# Nanobody design against an oomycete RanBD1 protein

A lysine reaches out from one of the target's strands, with a second lysine and a phenylalanine nearby, into the site covered by the starting nanobody. The target is a RanBD1 domain-containing protein from Oomycota, and the sequence may represent one domain of it. All structures and binding outcomes on this page come from computation, not measurement.

Target sequence: SDSPDDDCVFDAEKAKVFEFKKDEKRWADKGLHPLKVLVNKDSKKARILVRNEIGKIVLNSSLYKGMSIKAHETKGKKTGVIVSLQVDGAMTQYLLKVNAAKVDEFTKALEKAAASS

Starting nanobody (VHH): EVQLQASGGGLVQPGGSLRLSCAASGITFDDYYMSWYRQAPGKQREVVATIIGEDSPSYQDSVEGRFTISRDMAKNTVYLQMNSLKPEDTAVYFCNADDDFDLAIEYWGQGTQVTVSS

Folding the sequences together gives this model.
């Protein structure tokens, strides 16, 4: 785990991260980085953590009960999820793409972690 | 053998324009996410623009409105139109192809130098 106080319940070595810009109606490219879903051992609060290669935060946002987790598909196959997360005081949509083989696992981890938050 | 050949770099004044090209062989762009990255001296390589799916381009915040990524399927070529260039755009630019379904499968072109200076 990247934090001794957290359990890592999902880990992707590479995830493409896109942030939706409402005012411009476009996806902003935040790059390709490792992604983790973390659950605090004591509080059971969950978050998505994305760091670049030198450890700087690209995304660090809490999950919450009732959050929408929508499948994103490429050529009829799931390749990621679209979620709404609070970043800098505003609810912002993120498209999080991972290897297609891991999308079901990723979705289930998010659903479980969000429910326990 | 997969090859990505980037070209079109050069020296321009602030406010000028350049068009980069990345010609591919050994793959078709339908099966890959195509991106441009850049690396300035002493900095980490960073994404500039990506084509998502067939027609939904995505850009780093600092280039939105100034740069346009596009592709020509008949020529198997990806372009980066760079307008209103600033000194901070100075970098080596690389084109990249990532497989749609397995992100460990990736290809990189050689870089092309873009220098924006008075």
């Amino acid at each position: 785990s990247d934090s001794p106080d957290d359990d890592c319940v999902f880990d992707a070595e590479k995830a493409k991260v896109f942030e939706f810009k409402k005012d411009e109606k476009r996806w902003a490219d935040k790059g390709l980085h490792p992604l983790k879903v973390l659950v605090n051992k004591d509080s059971k609060k969950a978050r998505i953590l994305v760091r670049n290669e030198i450890g700087k935060i690209v995304l660090n946002s809490s999950l919450y009960k009732g959050m929408s987790i929508k499948a994103h598909e490429t050529k009829g196959k799931k390749t990621g999820v679209i979620v709404s997360l609070q970043v800098d005081g505003a609810m912002t949509q993120y498209l999080l793409k991972v290897n297609a083989a891991k999308v079901d696992e990723f979705t289930k981890a998010l659903e479980k972690a969000a429910a326990s938050s | 053998e997969v090859q990505l050949q980037a070209s079109g770099g050069g020296l321009v004044q602030p406010g000028g324009s350049l068009r980069l090209s990345c010609a591919a062989s050994g793959i078709t762009f339908d099966d890959y996410y195509m991106s441009w990255y850049r690396q300035a001296p002493g900095k980490q390589r960073e994404v500039v623009a990506t084509i998502i799916g067939e027609d939904s381009p995505s850009y780093q915040d600092s280039v939105e409105g100034r740069f346009t990524i596009s592709r020509d399927m008949a020529k198997n070529t990806v372009y980066l139109q760079m307008n209103s260039l600033k000194p901070e755009d100075t970098a080596v630019y690389f084109c990249n192809a990532d497989d749609d379904f397995d992100l460990a499968i990736e290809y990189w072109g050689q870089g092309t130098q873009v220098t924006v200076s008075s």

Residues are numbered sequentially along each chain, without an antibody numbering scheme. That central lysine is target K97, and its neighbors are K16 and F18. The binder's CDR2 runs beside target W27 and D29, while CDR3 reaches from K14 to K77 and A100. Each candidate is compared with the parent, the best design up to that point.

## CDR1 and CDR3 around the target's lysines

Y33L, in CDR1, gives a large predicted gain and becomes the parent. The tyrosine packs against target K16 and K97 and hydrogen-bonds to K97, whereas leucine keeps only the packing. Binder I52 picks up target W27 and L95, and binder D100 gains a hydrogen bond to target T74, although some polar contacts elsewhere lapse. A smaller aliphatic group may fit the lysines' hydrocarbon stems better and let its neighbors settle.

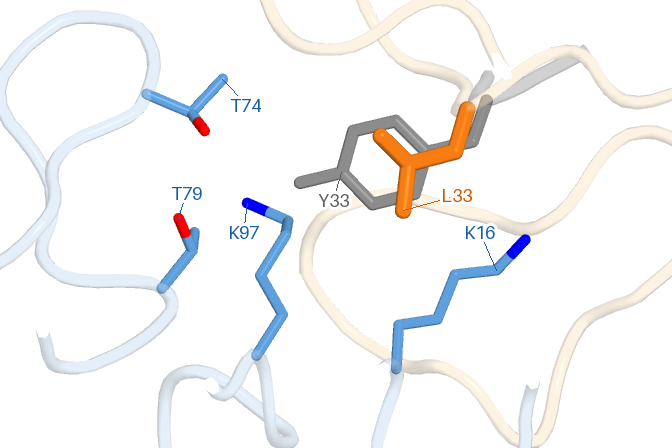
Y33L beside target K16, T74, T79 and K97, with the old side chain in gray, the new one in orange and target residues in blue. These views use one predicted model apiece and draw its polar contacts as dashes; the discussion ignores those that don't recur across predictions.

S35E+D100E is strongly disfavored by the calculation, which finds no reliable pose. In the parent, S35 of CDR1 only grazes target K16, while D100 of CDR3 hydrogen-bonds to target T74 and forms a salt bridge with K97. Glutamates may be too long here despite the nearby positive charge, but the two effects cannot be separated.

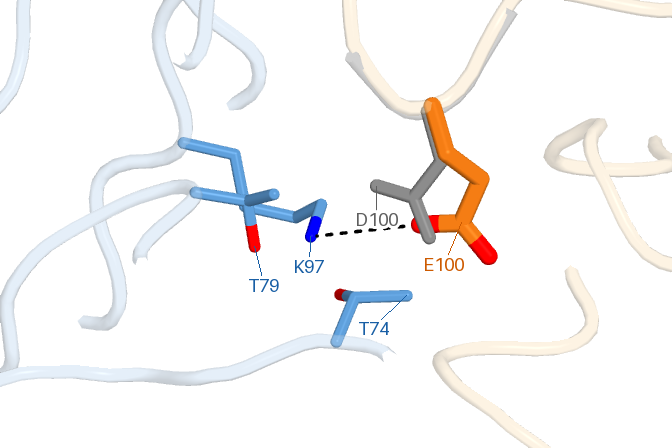
D100E near target T74, T79 and K97.

D100P+L103W, both in CDR3, also ranks far lower and leaves the binder's placement uncertain. Proline removes the charge facing target K97 and constrains the backbone. Tryptophan adds considerable bulk where L103 lies against target K14 and V98, with its backbone bonded to N99. Either could disrupt the loop.

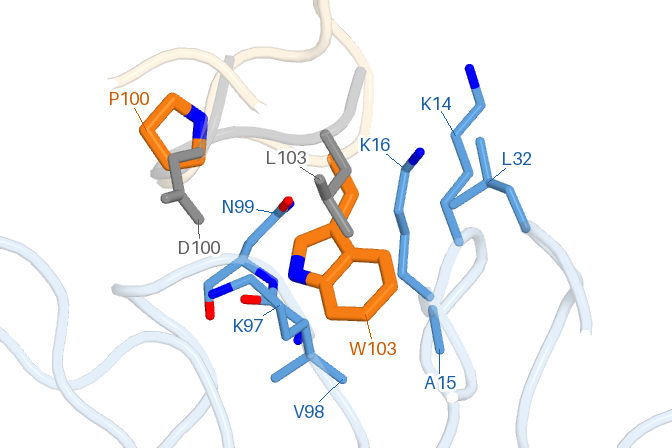
L103W+D100P laid onto the parent's pose, with target K14, A15, K16, L32, K97, V98 and N99.

D102S is predicted to diminish binding sharply. This CDR3 aspartate hardly meets target N99, and the serine gains a backbone hydrogen bond to it. However, binder D100 loses its bond to target T74, F101 its packing on target A100, and L103 its backbone bond to target N99. The aspartate probably supports the loop's shape.

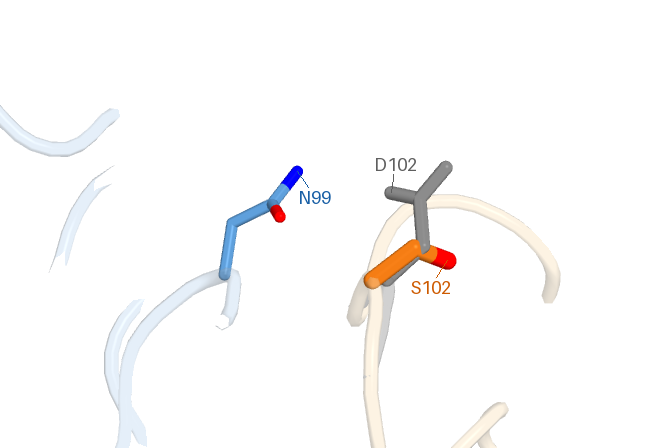
D102S next to target N99.

F29L+D100Q leaves the ranking essentially unchanged, so the parent stays. Binder position 29, in CDR1, has no consistent target contact with either side chain. Q100 still rests on target T74 but gives up the hydrogen bond and the K97 salt bridge. Target K16 changes partners from binder D98 to T50, and binder Q44 loses a bond to target E53. The charge at position 100 appears dispensable in this setting.

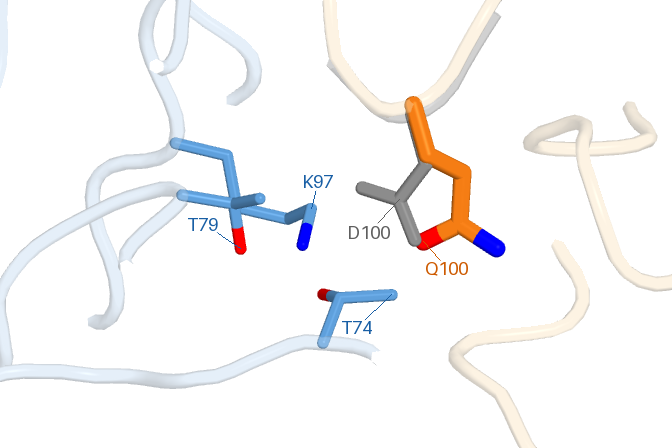
D100Q with target T74, T79 and K97.

## CDR2 and the loops beside it

G53D is favored by the calculation and is carried forward. The CDR2 glycine has no steady contact, whereas aspartate hydrogen-bonds to target H72 and T74, with binder D100 giving up its own bond to T74. A short carboxylate plausibly suits these polar side chains and the positive K97 nearby.

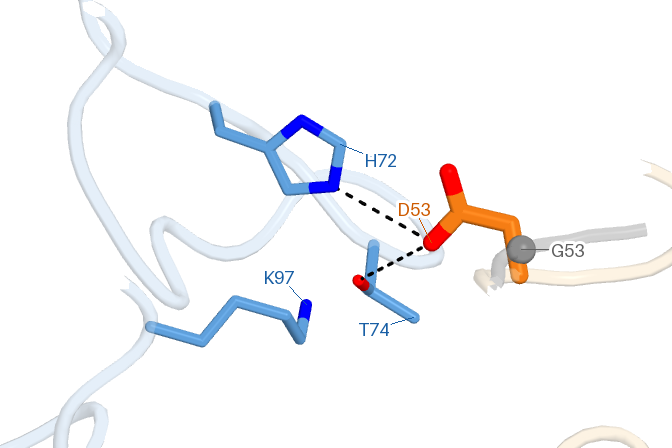
G53D facing target H72, T74 and K97.

Y59K brings a large predicted loss. The CDR2 tyrosine packs on target R26 and pairs backbone to backbone with D29, while the lysine merely brushes K25, R26 and W27. Binder S58 also comes away from target F18, W27 and D29, and new bonds from binder Y37 and T50 to target K16 do not compensate. Losing the ring, or adding positive charge beside basic residues, may unseat this strand.

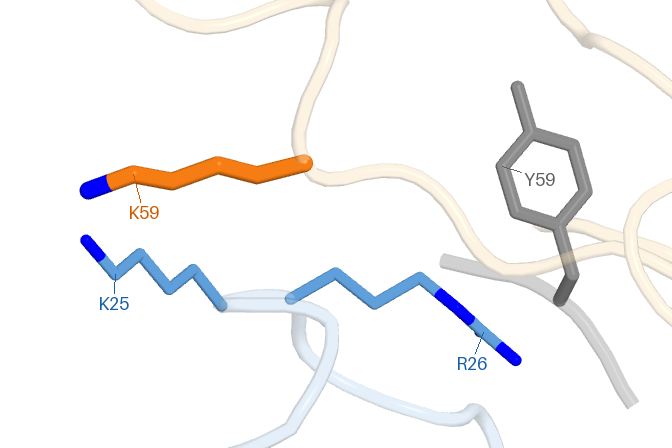
Y59K near target K25 and R26, with the old binder laid onto the new pose.

A104G, in CDR3, is expected to be a weaker binder. Alanine has only marginal contact with target K14 and N99, and glycine only with K14. Binder L103 loses its K14 packing and N99 backbone bond and shifts toward target K97, while binder D102 bonds to N99. Glycine's flexibility may loosen the loop.

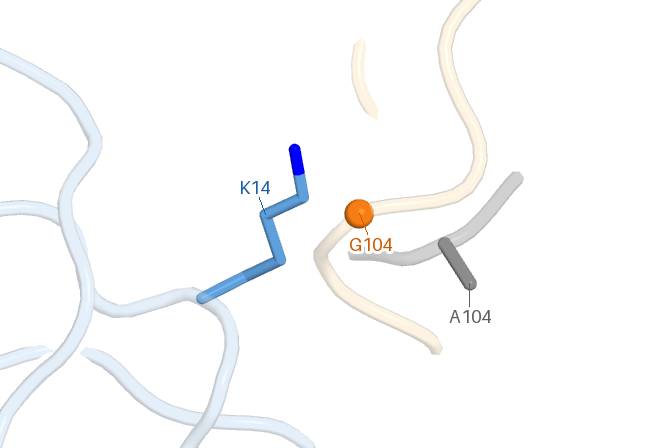
A104G beside target K14.

D31V+P57Y ranks much lower, with no dependable pose. Valine removes the salt bridge between CDR1 and target K75. Tyrosine replaces a CDR2 proline that barely reaches target R26 and W27 but may hold the backbone in shape. Which substitution matters more is unresolved.

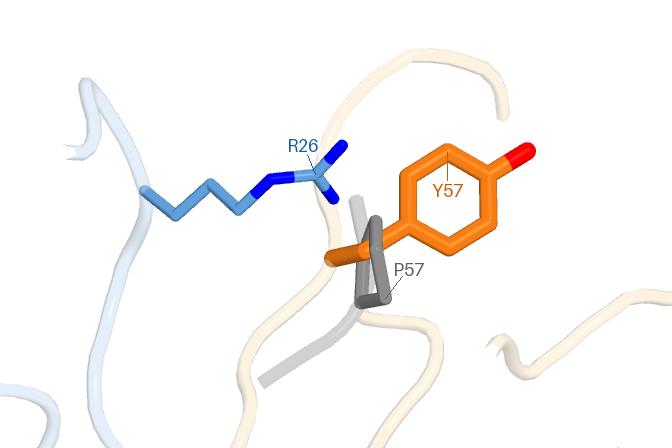
P57Y near target R26.

S58A+A104E is predicted to boost binding and becomes the parent. A58 keeps the serine's packing on target F18, W27 and D29, and a methyl group may suit that largely aromatic patch better than a hydroxyl. E104 packs on target K14 but also approaches the like-charged E13. Binder Y59 and E64 lose packing on target R26 and E24, respectively. This candidate alone cannot apportion the gain.

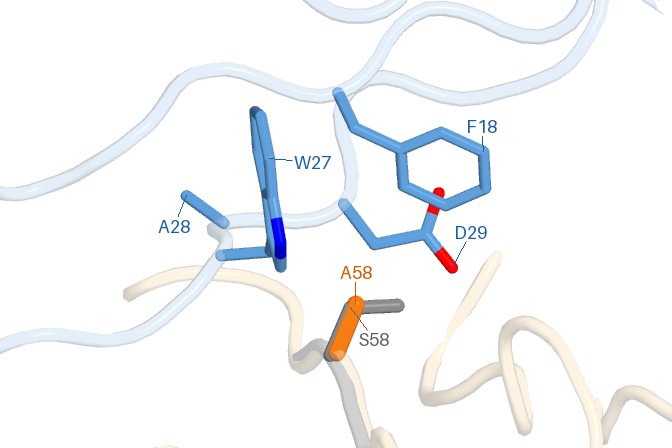
S58A against target F18, W27, A28 and D29.

## The CDR3 tip

D100S+F101L is heavily disfavored by the calculation, and no convincing pose emerges. The parent's F101 lies against target T74, K77, T79 and A100 and pairs its backbone with A100. Leucine may fill that surface poorly, but serine simultaneously removes the salt bridge to target K97, so neither substitution is isolated.

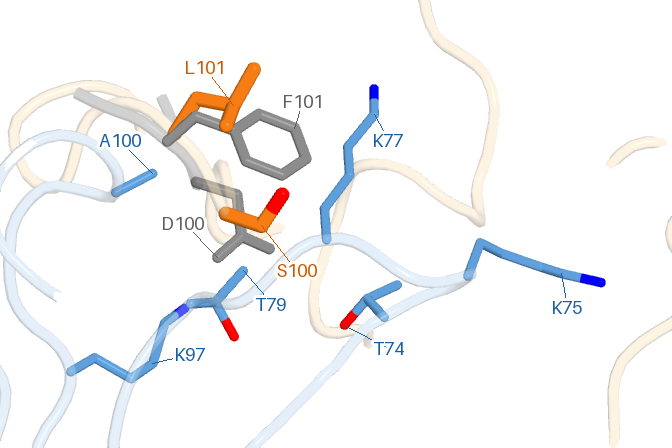
F101L+D100S with target T74, K75, K77, T79, K97 and A100.

D100Q on its own ranks level with the parent and is not kept. Glutamine trades the T74 packing and K97 salt bridge for glancing contact with target T74, T79 and K97, and binder D30 loses a salt bridge to target K75. Lost charge at position 100 is therefore unlikely to explain the pairs that lack a pose.

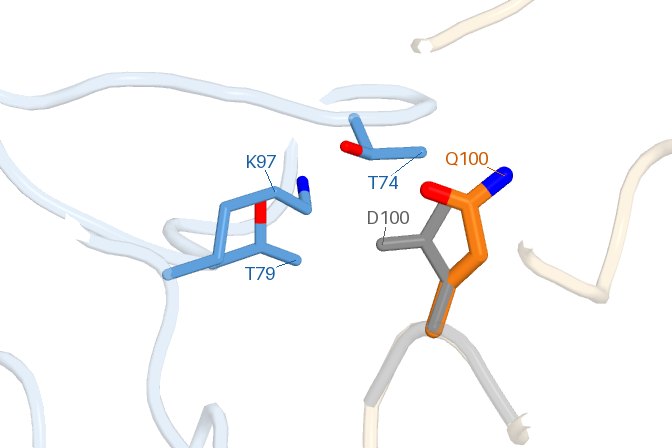
D100Q near target T74, T79 and K97.

L103Q gives a predicted loss. Glutamine keeps the packing on target V98, rests on N99 and hydrogen-bonds to the K97 backbone, but lacks leucine's K14 packing and N99 backbone bond. Farther away, binder T50 loses a backbone bond to target D29, and binder D30 its packing on K75. A nonpolar side chain seems better matched to the valine and the lysine stem.

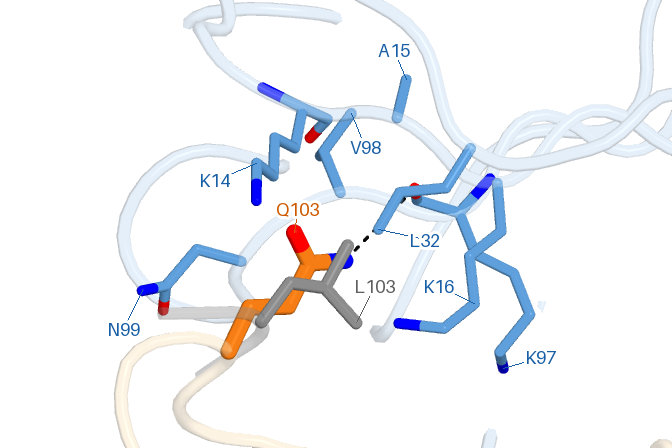
L103Q among target K14, A15, K16, L32, K97, V98 and N99.

## The center and flanks of the interface

I52Y+D98N ranks higher and becomes the parent. In CDR2, isoleucine touches target F18, W27 and L95, whereas tyrosine packs only on F18. In CDR3, asparagine gives up the salt bridge to target K16, which now bonds to and packs on binder T50. Binder E54 gains packing on target K75, while binder D30, L33 and T50 lose packing on K75, K97 and F18, respectively. Aromatic contact with F18 or the rearrangement around K16 could help, but the contacts do not clearly explain the gain.

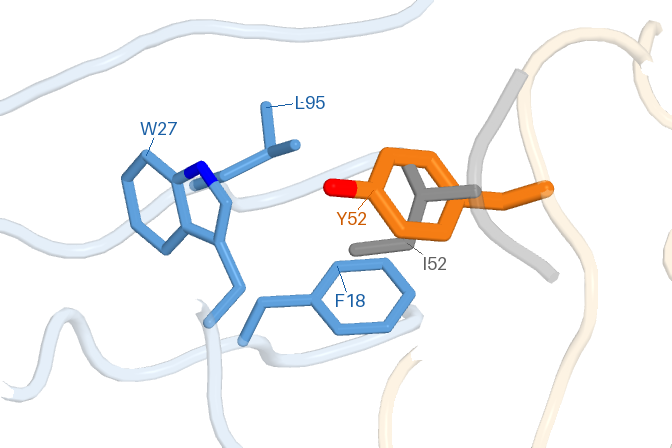
I52Y with target F18, W27 and L95.

D53T+E106D is disfavored by the calculation. T53 keeps neither the aspartate's hydrogen bonds to target H72 and T74 nor the salt bridge it makes with K97 in this parent. In CDR3, the shorter D106 loses the salt bridge to target K14. Binder D100 regains its T74 bond, but binder D30 and E54 lose contacts with target K75. Either missing salt bridge could contribute.

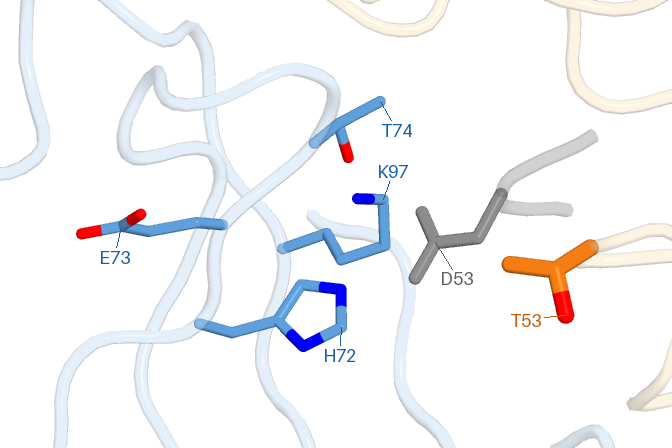
D53T beside target H72, E73, T74 and K97.

Y59F makes no appreciable predicted difference, and the parent stays. Phenylalanine preserves the backbone pairing with target D29, although binder E54 slips off target K75. Taken with Y59K, this suggests that the position tolerates losing the hydroxyl as long as the ring remains.

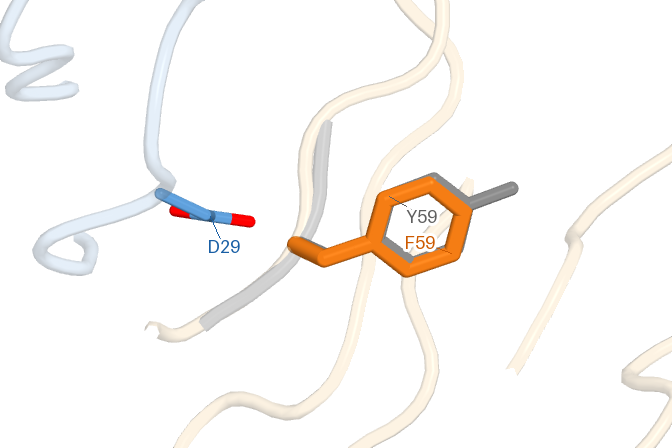
Y59F alongside target D29.

E104A ties with the parent in the calculation and is not adopted. It removes the like-charge approach to target E13, leaving faint contact with K14 and N99, and binder E54 again loses its packing on target K75. Since this reversal is neutral, S58A is the likelier source of the earlier paired gain, although the background has changed since.

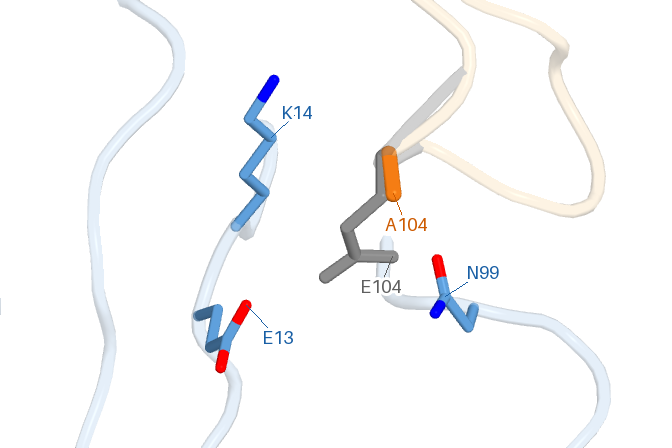
E104A near target E13, K14 and N99.

## The resulting design

The best design carries Y33L+I52Y+G53D+S58A+D98N+A104E. It ranks far higher than the starting nanobody, and its interface is predicted with confidence.

Final sequence: EVQLQASGGGLVQPGGSLRLSCAASGITFDDYLMSWYRQAPGKQREVVATIYDEDSPAYQDSVEGRFTISRDMAKNTVYLQMNSLKPEDTAVYFCNANDDFDLEIEYWGQGTQVTVSS

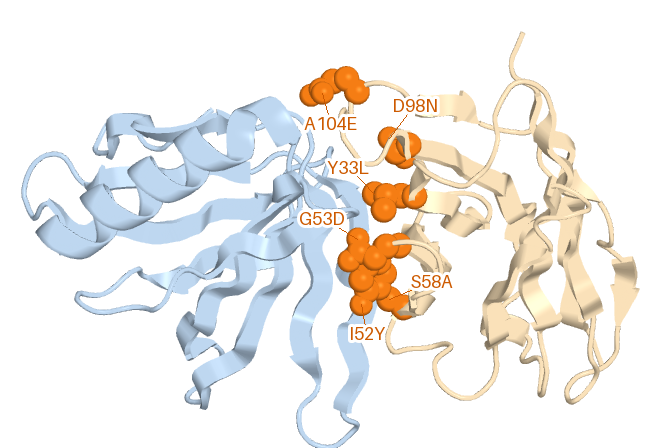
The final complex, with the target in pale blue, the binder in pale orange and side chains that differ from the start as orange spheres.

## What the target wants from a binder

The predictions favor a compact hydrophobic residue at binder position 33, against target K16, and an aspartate at 53, toward target H72, T74 and K97. Around target F18 they favor alanine at 58 and, as tested together, tyrosine at 52 with asparagine at 98. An aromatic residue at 59 appears to support backbone pairing with target D29.

In CDR3, they favor keeping D102 and a nonpolar L103 against target K14 and V98. F101 makes broad contact, and binder D31 and E106 form salt bridges with target K75 and K14, but these were changed only in pairs, so the case for keeping them is less direct. Position 100 accepts aspartate or glutamine, and 104 accepts alanine or glutamate.

The predictions argue against lysine at 59, serine at 102, glutamine at 103 and glycine at 104. On this lysine-rich surface, an extra hydrogen bond or salt bridge seems to count for less than a close fit and an undisturbed loop backbone.